# Editing a helical minibinder against aspartate racemase

A leucine stands out among the mostly polar side chains of one patch on aspartate racemase from Erwiniaceae. Glutamines, charged residues and an accessible stretch of loop backbone lie around it, and an 80-residue minibinder is modelled with two helices across this surface. All the structures and binding effects described here are predicted by computation, and none has been measured.

Target sequence: MTNSIGILAGMGPRSTAPFIDMLVSECQSQYGACFDMDFPRMHIISLPTPFWPGQPVDDQAMIAALRSGVRELVQAGVSFIAVPCNLAHNYFSEMEQVAGGIPVLHIAASAVQQIPPPVNYVTLLATEPTLDAGYWQQKLLAEGKQLFDNPQLRSLTTALITSIKQQGYQSETVSRLWQQITGLITENRSGAVLIACTDISPLLDSGEYPFVTIDSAASLAKDVIRRYQQQRQAAGR

Starting binder: MSEIDKKILNALPQLQEYIDNGDDWQFERTAKTLIKIVRKFLRDKPGEVTEGLFERLIAYGEELRDLIIEHKIKKKAREQ

The binder's first helix covers that leucine, the target's L141, and the loop after it. Its second helix meets the target's Q137 and Q138 and the stretch from D149 to R154. Each mutant is compared with the template, meaning the best design so far.

## K6R

K6, in the binder's first helix, only grazes the target's L141 and A142. Is the K6R mutant predicted to bind worse than the starting design? No, it does better, and it becomes the template.

R6 forms a hydrogen bond to the backbone of the target's A142. Arginine's long side chain ends in several donor groups, which probably helps it reach a carbonyl that lysine misses.

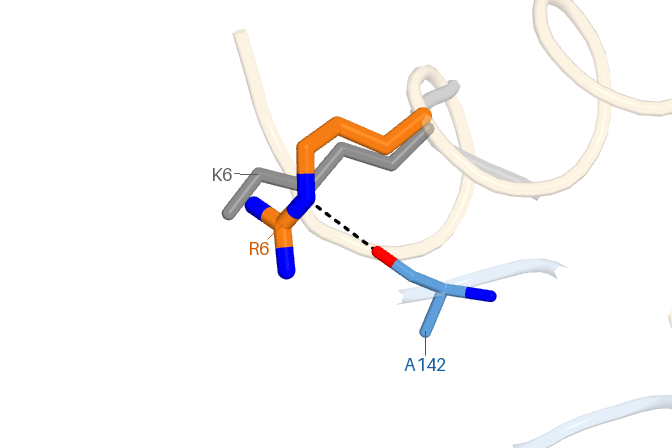
K6R beside the target's A142, with the old side chain in gray, the new one in orange and the target in blue. In every panel, a dashed line is a polar contact in that particular model; the text counts only contacts that most of the models share.

## R29Y

R29, in the binder's second helix, makes salt bridges with the target's D132 and D149, close to the like charge of its R154. Does the R29Y mutant hold the target more tightly? Seemingly not; its predicted grip loosens greatly, and R29 stays.

The mutant cannot be placed reliably on the target, so its contacts are unknown. A rigid aromatic ring may fit poorly among these charged side chains.

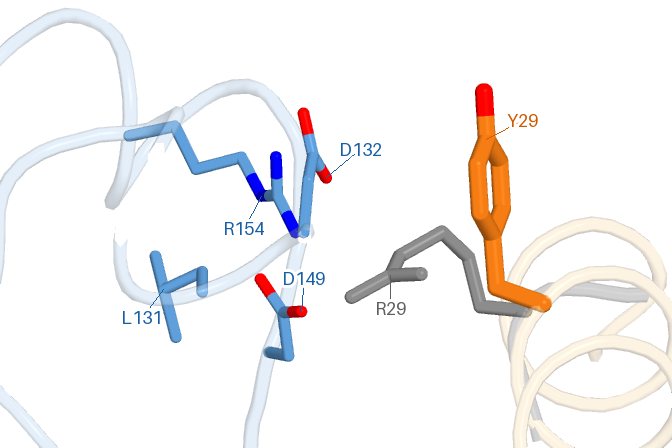
R29Y laid onto the template's pose, with the target's L131, D132, D149 and R154.

## I37Y

The binder's I37, further along the second helix, rests against the target's Q138. What is the predicted effect of I37Y on binding? Negative, and strongly so. The template keeps I37.

No dependable bound structure emerges. Tyrosine is longer and bulkier than isoleucine, so crowding is a plausible cause.

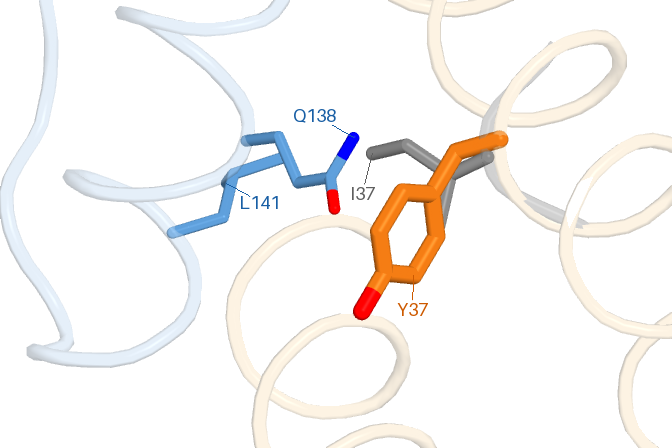
I37Y laid onto the template's pose, with the target's Q138 and L141.

## Q26N

Q26, in the binder's second helix, hydrogen-bonds to the backbone of the target's L147 and leans on its D149. Does Q26N undermine what the template already does well? No, it is predicted to build on it, and N26 joins R6 in the template.

N26 bonds to the backbone of the target's D149 instead. Asparagine carries the same amide on a chain one carbon shorter, which may suit the distance to this loop and leave less flexibility to lose on binding.

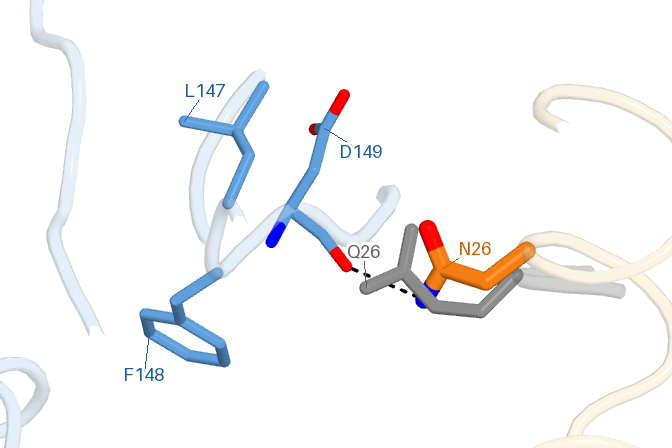
Q26N beside the target's L147, F148 and D149.

## N26G

Glycine removes the side chain of the binder's N26, the residue now bonded to the backbone of the target's D149. Is the N26G mutant expected to bind worse than the template? Yes, far worse, so N26 remains.

The model finds no convincing way to seat this mutant. Glycine lacks the amide that glutamine and asparagine both offer, and it tends to destabilize helices. Either could contribute.

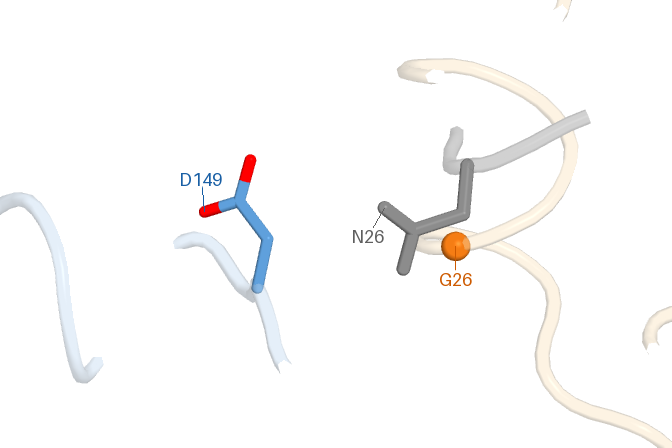
N26G beside the target's D149.

## A11T

The binder's A11, in the first helix, sits against the target's L141. Does the A11T mutant take a firmer hold? Seemingly not; its computed grip is much looser, and the edit is dropped.

Its position on the target is too uncertain to read contacts from. Threonine is branched, more polar and less suited to a helix than alanine, and this template may be unable to accommodate that beside the leucine.

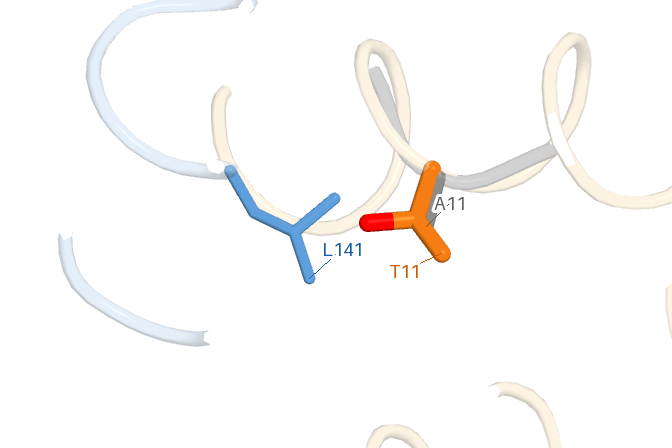
A11T laid onto the template's pose, with the target's L141.

## K7V

K7, in the binder's first helix, lies across the target's Q138, L141 and A142. How does K7V affect predicted binding? Positively, and by a large margin. The template now carries R6, V7 and N26.

V7 touches the same three target residues. Nearby, the binder's E3 gains a hydrogen bond to the target's Q138, a salt bridge with its K139 and contact with its A142, while the binder's K40 loses a hydrogen bond to the target's S93. A compact nonpolar side chain probably suits the leucine and alanine better than lysine does, and removing the positive charge may free E3 to engage the target.

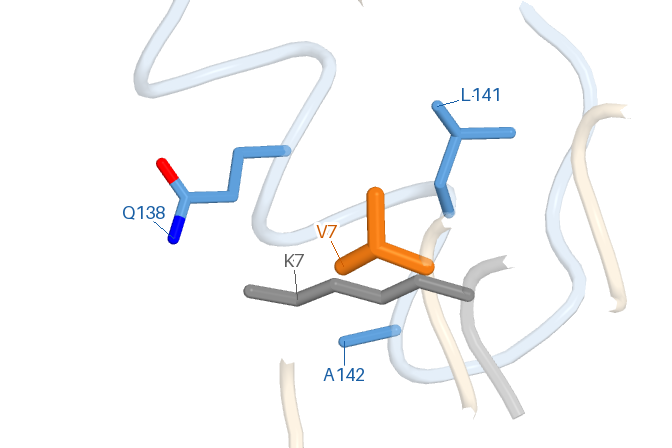
K7V beside the target's Q138, L141 and A142.

## D44Y

D44, at the end of the binder's second helix, touches and hydrogen-bonds to the target's S93. Does D44Y undercut the template's modelled binding? No, it keeps pace, and the template is unchanged.

Y44 contacts the target's S93, E94 and Q97 and hydrogen-bonds to E94, while the binder's T33 gains contact with the target's G134. The added contacts bring no clear benefit, perhaps because one peripheral hydrogen bond simply replaces another.

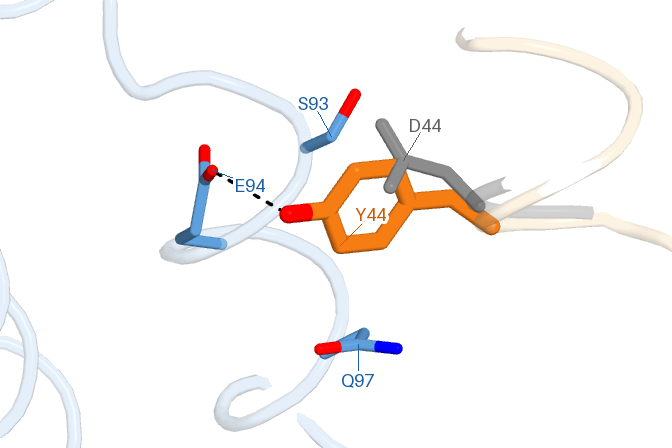
D44Y beside the target's S93, E94 and Q97.

## E17T

In the current template, E17 of the binder's first helix only brushes the target's Q146. Is the E17T mutant a poorer binder in the prediction? No, the two are comparable, and E17 stays.

T17 makes no consistent contact with the target. Glutamate apparently contributes little here, so there is little to lose.

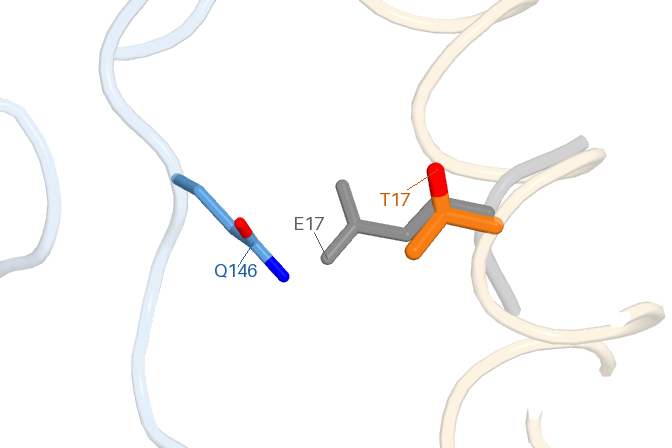
E17T beside the target's Q146.

## E17R

E17R reverses the charge at the same binder position, where glutamate skims the target's Q146. Does this mutant cling more tightly? Seemingly not; its predicted grip stays similar, and the edit is not kept.

R17 touches that glutamine just as lightly. With negative, neutral and positive side chains faring alike, charge seems unimportant at this position.

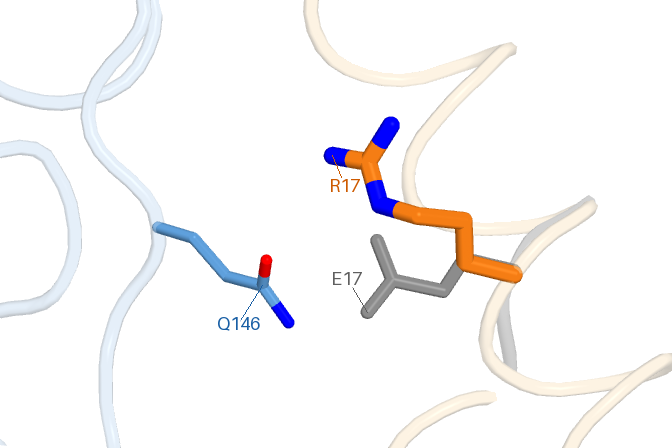
E17R beside the target's Q146.

## K45Q

K45, in a binder loop, makes glancing contact with the target's E96. What is the computed effect of K45Q on binding? Neutral, so K45 remains.

Q45 has no lasting contact with the target. Lysine and glutamate can attract each other, but such a loose pairing is probably worth little in water.

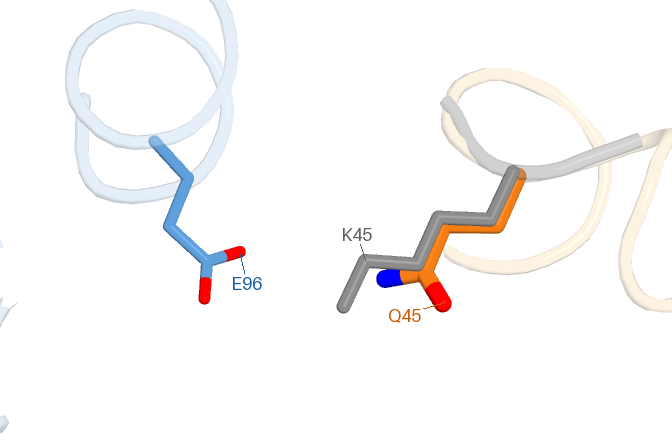
K45Q beside the target's E96.

## R29N

The binder's R29 now hydrogen-bonds to the target's Q137 and lies against its D149 in a salt bridge, still near its R154. Does R29N undermine the template? No, its predicted binding keeps pace, though R29 is retained.

N29 makes only faint contact with the target's D149 and R154, and the binder's I37 gains contact with the target's Q137. Relief from repulsion by R154 may offset the lost bonds. This suggests that tyrosine's trouble here is shape more than lost charge, although that edit is made on an earlier template.

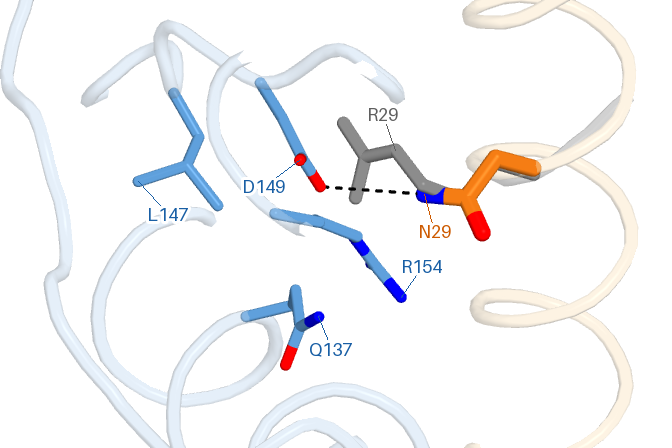
R29N beside the target's Q137, L147, D149 and R154.

## T33I

T33, midway along the binder's second helix, rests on the target's Q137 and hydrogen-bonds to it. Is the T33I mutant predicted to bind worse? No, it is about level with the template, which keeps T33.

I33 loses the hydrogen bond but contacts the target's D132, G134 and Q137. The broader packing may compensate for the missing hydroxyl.

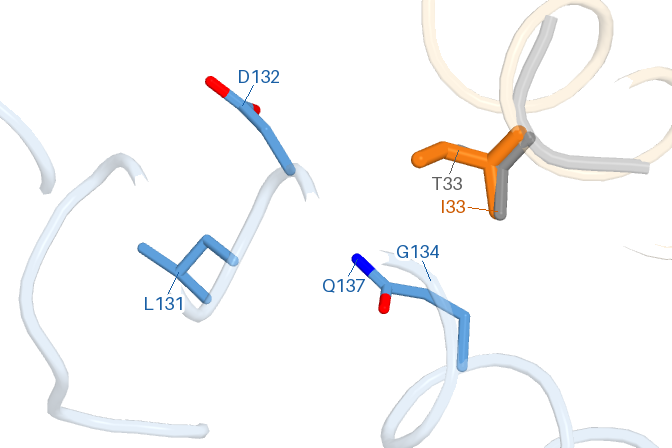
T33I beside the target's L131, D132, G134 and Q137.

## R6I

The binder's R6 touches the target's A142, bonds to its backbone and forms a salt bridge with the target's E143. Does the R6I mutant hold on more tightly? Seemingly not; its modelled grip is much the same, and R6 stays.

I6 keeps only the packing against A142, while the binder's N10 gains packing against the target's L141. Nonpolar contact may stand in for arginine's polar bonds, at least with V7 alongside.

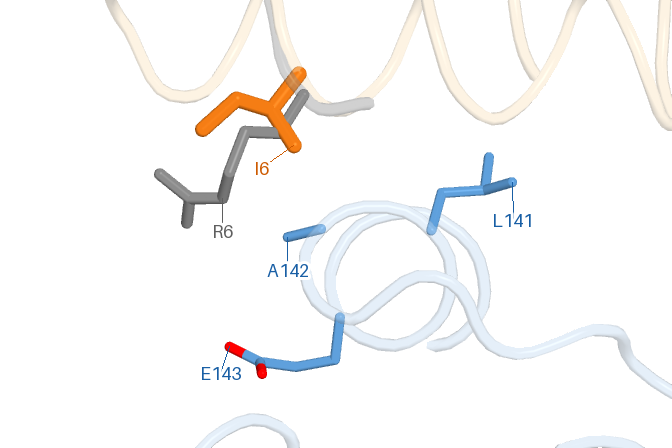
R6I beside the target's L141, A142 and E143.

## A11T with V7

The binder's A11 still rests on the target's L141, now with V7 one helical turn away. What verdict describes the predicted effect of A11T on this template? Neutral, and A11 is kept.

T11 only grazes the leucine. The two templates given this edit differ by K7V alone, so valine appears to cushion a change that is very costly with lysine present.

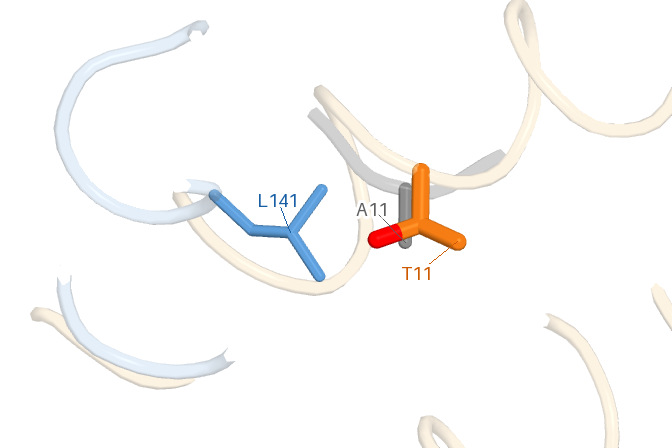
A11T beside the target's L141.

## What this target wants from a binder

The best design combines K6R, K7V and Q26N, and it is predicted to bind far better than the start, with a confidently modelled interface.

Final binder: MSEIDRVILNALPQLQEYIDNGDDWNFERTAKTLIKIVRKFLRDKPGEVTEGLFERLIAYGEELRDLIIEHKIKKKAREQ

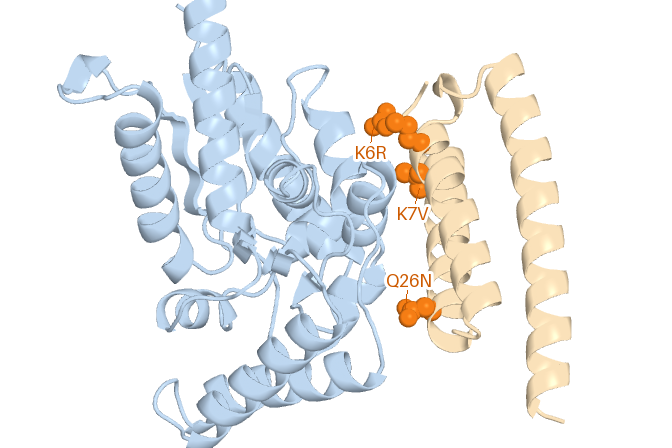
The whole final complex, with the target in pale blue, the binder in pale orange and the side chains from K6R, K7V and Q26N as orange spheres.

On the binder's first helix, the predictions favor compact nonpolar side chains, V7 and A11, over the target's L141. Polar contacts surround them: the binder's R6, N10 and Q14 bond to the target's backbone at A142, L141 and K145, and its E3 pairs with the target's K139.

On the second helix, they favor a short amide at position 26, bonded to the backbone of the target's D149, and isoleucine at 37 against the target's Q138. The binder's W25 spreads over the target's D149, N150, P151 and R154, though no edit tests its importance. The binder's R29, T30 and T33 all hydrogen-bond to the target's Q137.

The predictions leave room for isoleucine at binder position 6 or 33, or asparagine at 29, and show no clear gain from the edits at 17, 44 and 45. They argue against tyrosine at 29 or 37 and glycine at 26, each tried only with K7 present, and against threonine at 11 unless V7 is in place.